The site considered here, on the archaeal large ribosomal subunit protein uL18, poses a problem of mixed chemistry: aromatic and aliphatic side chains lie among charged ones, so a binder has to cover nonpolar surface without leaving buried charges unpaired. The binder is a nanobody, numbered sequentially rather than by an antibody scheme. All structures and effects on binding are a prediction model's presumably reasonable estimates, not measurements.

Target sequence: MARAKGPKYESAFRRRRENKTNFAKRLALVKSGLPRMVIRRGSTSLVVQFVKYSEKGDKVIAGANSAALKKFKWAPRANVPTAYLTGLYAGRLAKKNGVKEFVLDMGLYAPVKNSVAFAAQKGALDSGLSASHGEGLTDEGRISGTHIEAYAKSLDESEYKKRFSSYLRDGFKPRDFVSHFKASKEAILKEA

Starting nanobody: EVQLVESGGGLVEAGGSLRLSCVASGLTFSVYEMAWFRQVPGQEREFVSHISANGRSTYYADSVKGRFTISRDNAKNAMYLQMNELKPDDTAVYYCAAAPPLTWDLPKASEYDFWGQGTQVTVSS

Backbone model:
């Protein structure tokens, strides 16, 4: 919050107005009446949920934890490809529960949340759902993990094994990242 | 040895523009996520902007959104920050940073492996 703006005492006041604006934006999303897609982030996992407002709090219509992707031979991590696949799976489950259209709820914070939220949204769109507004473009290569694969291929064998030891223990080969992604995506679409 | 070298800083009047450059060597630039941070003496480094390895995904701190534009040219091993509508609050040392594309929590300085020496930007009122 270190702003060099002159003697105007309203830095904290501006922050509160920005927070009130974010709250007002969230309230408008609730008033739309559409299910809201919410992404909750853990340290190593994420959860995508489709929720509907009720007087007793949000009601979860459908959702998926990224850990569930293991059954599709995916190695879930805190990254963009996992956010996409989780959104894809959650979207298929939501479709089974009657969801046709949703709005993305990016919450009050976190610019990081914006990038994974757009990937999850793309996954939900690819599951067969529609978004009420179509912003939130994400790079297809970042979604499929092309740049992670390129990075893995750029490393010598020693650095590769060091940087990707966790993936390799899971039987996942980062130098074949895009192939893993495509196979998991196909498996999700086949089952759900 | 990885080196990131910033340039383009200087003194500018409020409302003016500057364009920062960061030239990288000693790494495969096209596979790294890149970012700009800034620091005022006595404060922690503040996230400014991030750009994905292929340049297609960009991200901005709220305080600069709409005024600053990040870009990169992978053929030149360079990243840029176009800074418009500059304010005295933008006065800081601006740092170029590089991270492998392994996580989504990139506004945290701890996620970046390599850093430049910084370039001073001073915005006078």

Initially, binder V31 (CDR1) and P100, P101 and L102 (CDR3) gather around Y151 on a target helix, while binder W104 lies against target R41, L46, A78, N79, V112 and V116. Binder E33, D105 and D113 form salt bridges with target R142, R41 and R163, respectively. Each round mutates the current lead, beginning with this design.

## Round 1: T28->V + V31->I

In CDR1, T28 grazes target S154, and V31 rests against target A150 and Y151. After T28->V + V31->I, the binder is predicted to lose affinity relative to the current lead. No reliable binding geometry emerges. The larger isoleucine may crowd the helix, but its effect cannot be separated from losing the threonine hydroxyl.

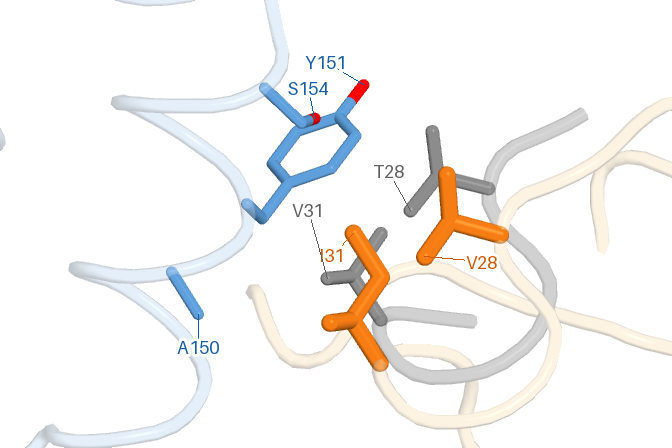
T28->V + V31->I near target A150, Y151 and S154, with old side chains in gray, new ones in orange and target residues in blue. The close-ups each come from a single predicted structure, whose polar contacts are dashed; only those that persist from model to model count as bonds in the text.

## Round 2: E33->V + P100->W

Binder E33 in CDR1 pairs with target R142, and P100 in CDR3 lies against target Y151. When E33->V + P100->W is evaluated for binding, the computed call is strongly unfavorable. The variant cannot be placed with confidence. Valine cannot form the salt bridge and tryptophan is much bulkier than proline, so either could be responsible.

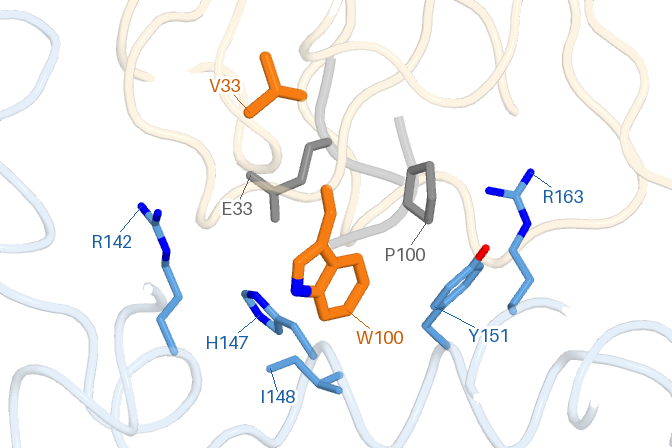
E33->V + P100->W with target R142, H147, I148, Y151 and R163.

## Round 3: P100->N

Here only the binder proline against target Y151 changes. Taken alone, the P100->N variant is expected to bind less tightly than the current lead. Its placement is uncertain, but the result suggests that proline contributes a nonpolar ring, a restraint on the CDR3 backbone, or both.

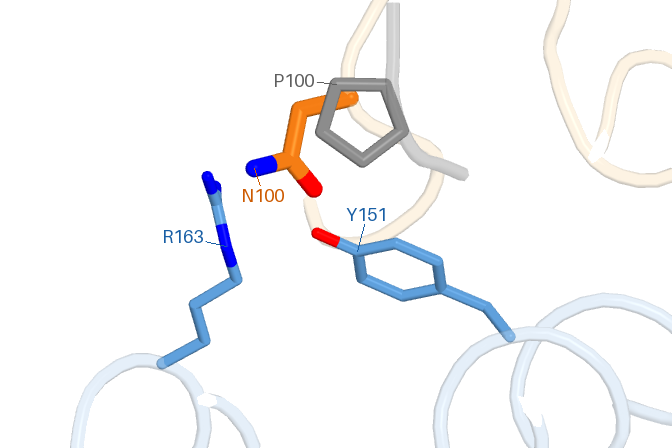
P100->N beside target Y151 and R163.

## Round 4: V31->Q + L102->V

Binder V31 contacts target A150 and Y151, while L102 spans target Y151 and F164. Following V31->Q + L102->V, predicted binding is much weaker. No dependable complex is obtained. A polar amide and a shortened side chain could each degrade the nonpolar cover around target Y151.

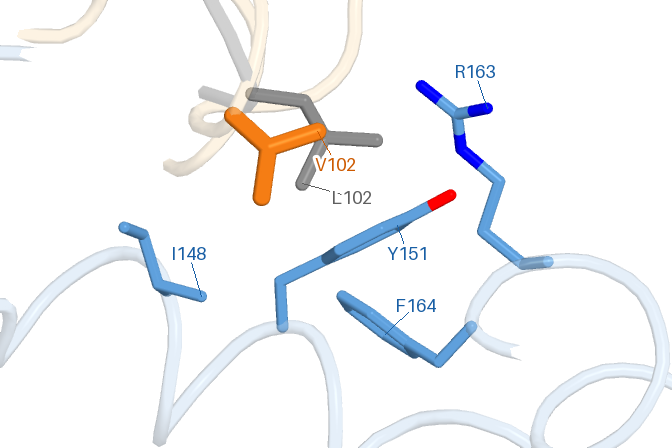
L102->V among target I148, Y151, R163 and F164.

## Round 5: R56->F + L106->Y

R56 in CDR2 lies against target D139, and L106 in CDR3 just reaches target R142. After R56->F + L106->Y, the binder shows a predicted gain in affinity and becomes the current lead.

F56 covers target T138 and D139, Y106 brushes target V112 and R142, and binder Y32 now meets target Y151. Broader packing may explain the gain, although neither mutation can be credited alone.

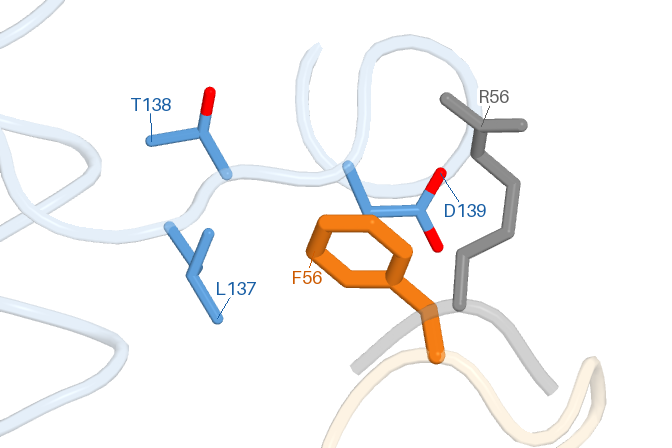
R56->F beside target L137, T138 and D139.

## Round 6: Y32->G + P100->L

Binder Y32 and P100 both lean on target Y151. The computed verdict on Y32->G + P100->L is strongly unfavorable for binding. The model settles on no clear arrangement. Glycine removes an aromatic contact and both mutations free the backbone, which plausibly loosens two loops at once.

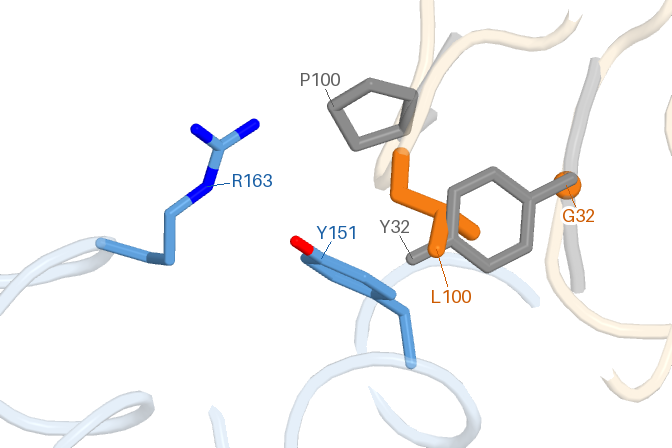
Y32->G + P100->L laid onto the earlier design's pose, with target Y151 and R163.

## Round 7: Y32->R + F56->Y

Binder Y32 touches target Y151, and F56 covers target T138 and D139. The Y32->R + F56->Y variant is expected to bind far less tightly than the current lead. Its contacts cannot be assigned reliably. Replacing a ring with a charge is the more drastic change and the likelier cause, but the added hydroxyl at position 56 is not excluded.

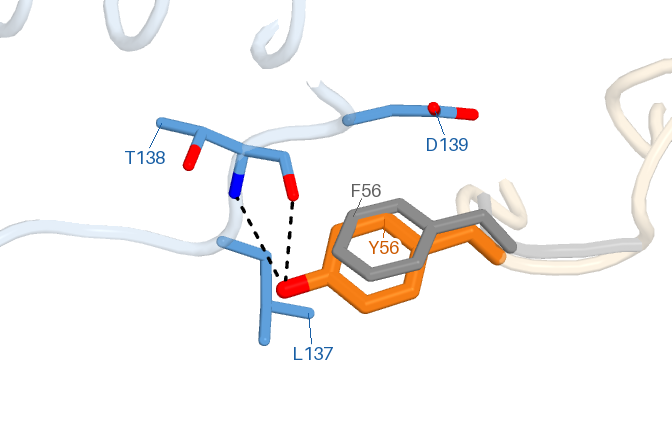
F56->Y beside target L137, T138 and D139.

## Round 8: S52->T + L102->F

S52 in CDR2 skims target R142, and L102 sits against target Y151 and F164. Following S52->T + L102->F, modelled binding is about as strong as before, and the current lead is retained.

T52 remains marginal, while F102 keeps leucine's partners and adds target R163. The binder shifts, however, and its P107 leaves target V112, so gains and losses may cancel.

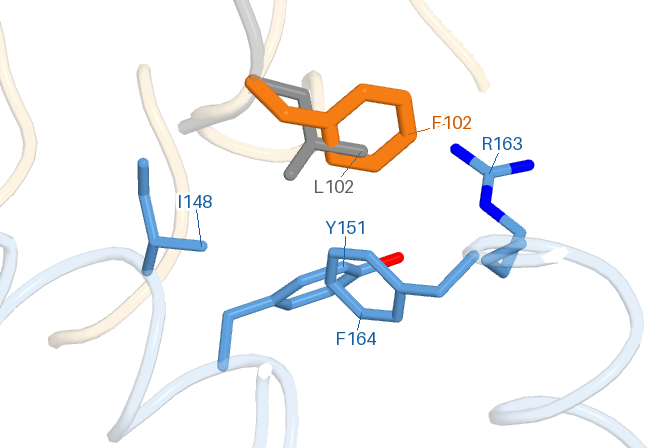
L102->F among target I148, Y151, R163 and F164.

## Round 9: E33->Y + P101->F

Binder E33 bridges to target R142, and P101 nestles against target H147 and Y151. After E33->Y + P101->F, a large loss in affinity is predicted. No trustworthy pose results. Losing the charge pair, losing proline's rigidity and crowding the interface with large rings are all plausible causes.

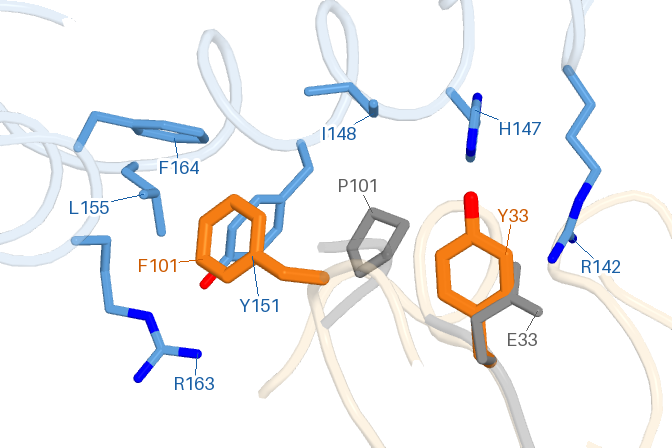
E33->Y + P101->F superimposed on the earlier design's pose, with target R142, H147, I148, Y151, L155, R163 and F164.

## Round 10: P107->T

P107 in CDR3 rests on target V112. When P107->T is evaluated for binding, the computed call is favorable, and the mutation joins the current lead.

T107 lies against target K113 instead. A small polar residue may suit the lysine's surroundings, or removing proline may let this part of the loop settle. The contacts do not distinguish these explanations.

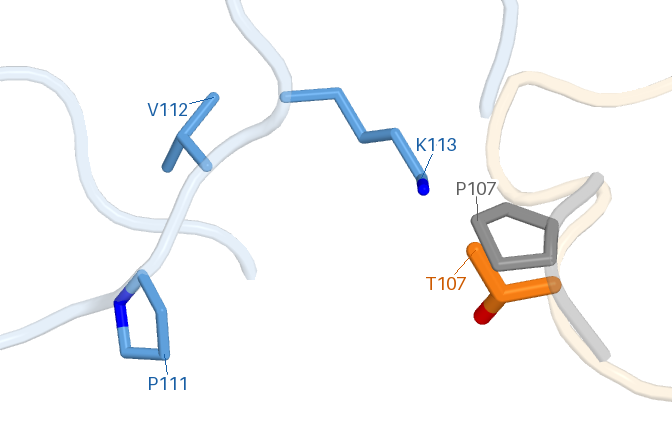
P107->T near target P111, V112 and K113.

## Round 11: N54->R + Y106->N

N54 in CDR2 hydrogen-bonds to target D139, and Y106 lightly contacts target R142. The N54->R + Y106->N variant is expected to bind far less tightly than the current lead.

R54 moves to target H147, and N106 hydrogen-bonds to target R142. Binder S52 gains a hydrogen bond to target D139, while binder A53 and L102 reach target H147 and I148, respectively. These added contacts do not explain the loss, which may reflect a poorly accommodated arginine or the missing tyrosine ring.

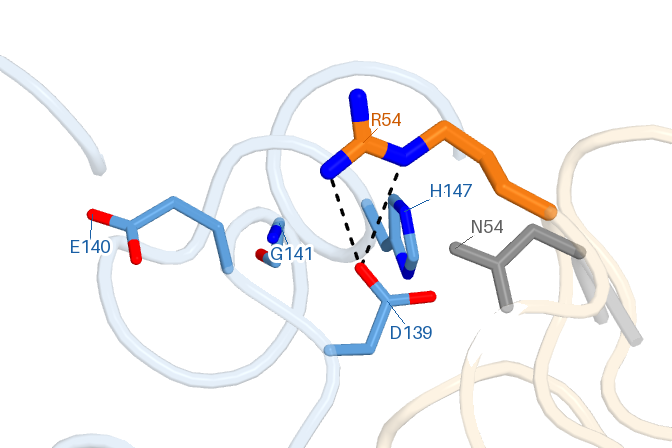
N54->R with target D139, E140, G141 and H147.

## Round 12: N54->S + F56->I

Binder N54 and F56 both engage target D139, and F56 also covers target T138. Following N54->S + F56->I, the binder is predicted to bind more weakly.

S54 preserves the hydrogen bond and binder A53 gains target H147, but I56 retains only target D139. Serine may make a poorer bond, or the β-branched isoleucine may fit this loop less well.

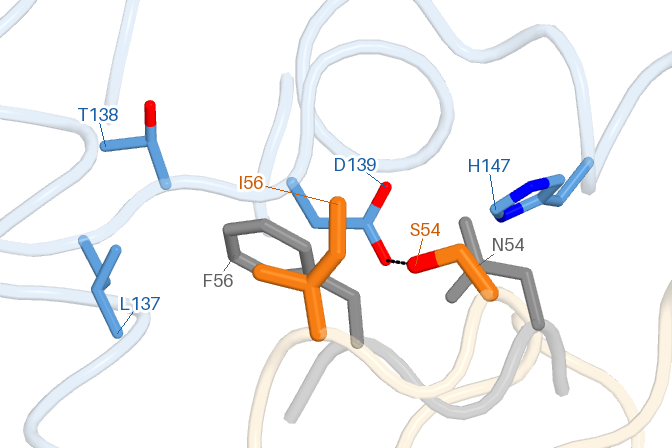
N54->S + F56->I with target L137, T138, D139 and H147.

## Round 13: P100->M + D113->Q

In CDR3, P100 abuts target Y151 and D113 pairs with target R163. After P100->M + D113->Q, predicted affinity falls far below that of the current lead. The binding geometry is unresolved. Glutamine removes a charge, but the result also resembles every earlier replacement of P100.

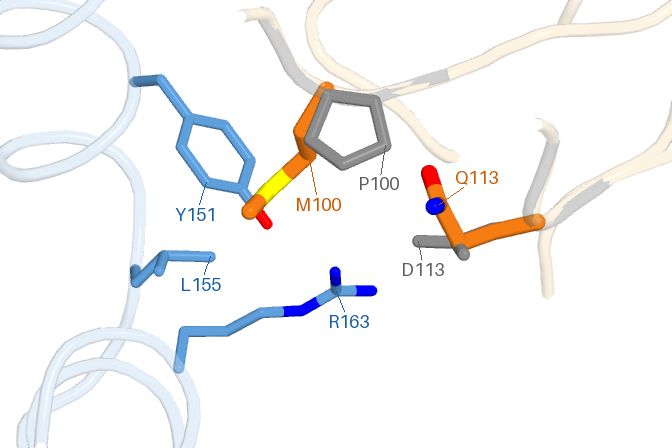
P100->M + D113->Q laid onto the earlier design's pose, with target Y151, L155 and R163.

## Round 14: D113->G

This mutation removes only the binder side chain that pairs with target R163. The computed call on D113->G is roughly neutral for binding, and the current lead keeps its aspartate.

G113 makes no persistent target contact. The salt bridge therefore seems to add little, perhaps because water competes for both charges. This points to P100->M as the likelier cause of the loss in round 13.

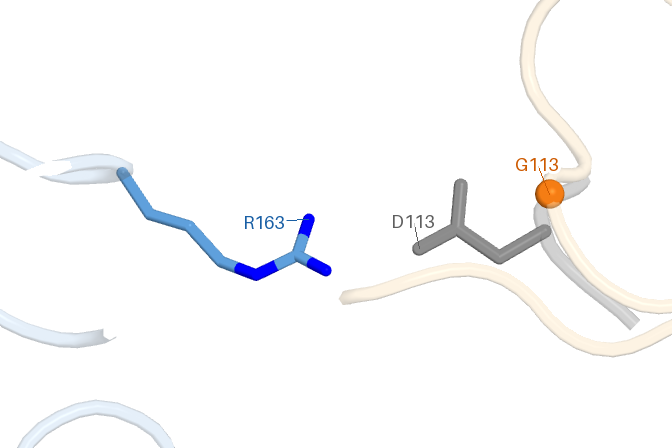
D113->G opposite target R163.

## Round 15: E33->D + T107->Y

Binder E33 pairs with target R142, and T107 contacts target K113. The E33->D + T107->Y variant is expected to bind about as tightly as the current lead and is not carried forward.

D33 maintains the salt bridge, while Y107 only grazes target A2. The pose shifts, with binder L102 gaining target I148 and binder W104 losing a backbone-to-backbone hydrogen bond with target A78. The preserved charge may explain why this variant fares better than those carrying V33 or Y33.

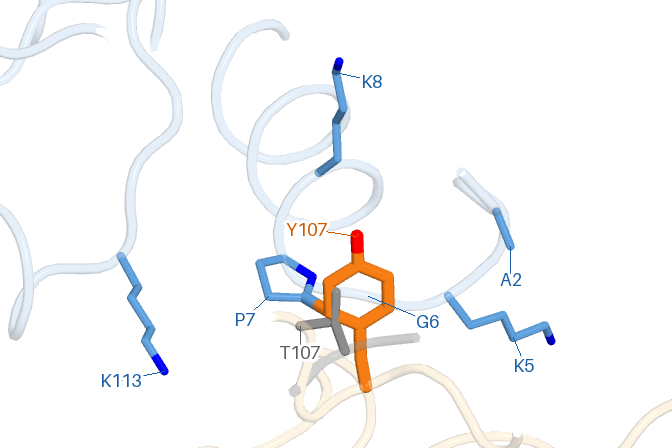
T107->Y with target A2, K5, G6, P7, K8 and K113.

## Round 16: A53->V + F56->L

In CDR2, A53 makes glancing contact with target R142, and F56 covers target T138 and D139. Following A53->V + F56->L, predicted binding is stronger, and the variant becomes the current lead.

V53 sits against target H147, whereas L56 scarcely reaches target D139. Binder L102 gains target I148, and binder W104 loses its backbone hydrogen bond to target A78. Valine's added nonpolar bulk is a plausible source of the gain, although it is not tested alone. A ring at position 56 appears dispensable.

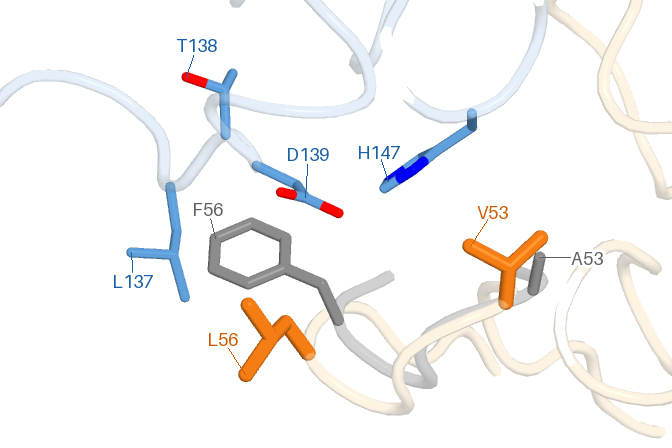
A53->V + F56->L with target L137, T138, D139 and H147.

## The final design and what the target favors

The best design overall carries A53->V + R56->L + L106->Y + P107->T. It is predicted to bind far better than the starting nanobody, through a confidently modelled interface.

Final sequence: EVQLVESGGGLVEAGGSLRLSCVASGLTFSVYEMAWFRQVPGQEREFVSHISVNGLSTYYADSVKGRFTISRDNAKNAMYLQMNELKPDDTAVYYCAAAPPLTWDYTKASEYDFWGQGTQVTVSS

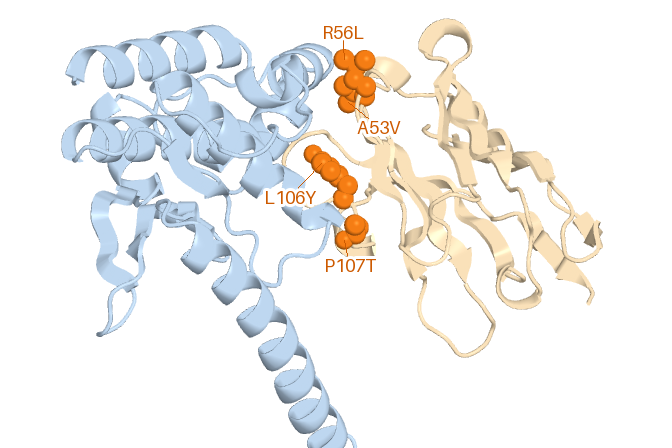
The final complex, with the target in pale blue, the binder in pale orange and side chains that differ from the start as orange spheres.

The predictions favor close nonpolar cover of the target helix bearing H147, I148, A150 and Y151, supplied by binder V31, Y32, V53, P100, P101 and L102. The case for proline at 100 is the most direct, while position 102 appears to accept leucine or phenylalanine. Binder W104, never mutated, occupies a second patch formed by target R41, L46, A78, N79 and V116. Nearby, binder Y59 meets target P111 and V112, and binder T107, favored over proline, ends up against V112 as well.

Among polar contacts, the predictions favor an acid at binder position 33 for target R142 and asparagine at 54 for target D139, whereas the salt bridge from binder D113 seems optional. They disfavor replacing binder P100. On the weaker evidence of paired mutations, they also disfavor enlarging V31 or P101, removing the Y32 ring, neutralizing E33, shortening L102 and placing arginine at 54.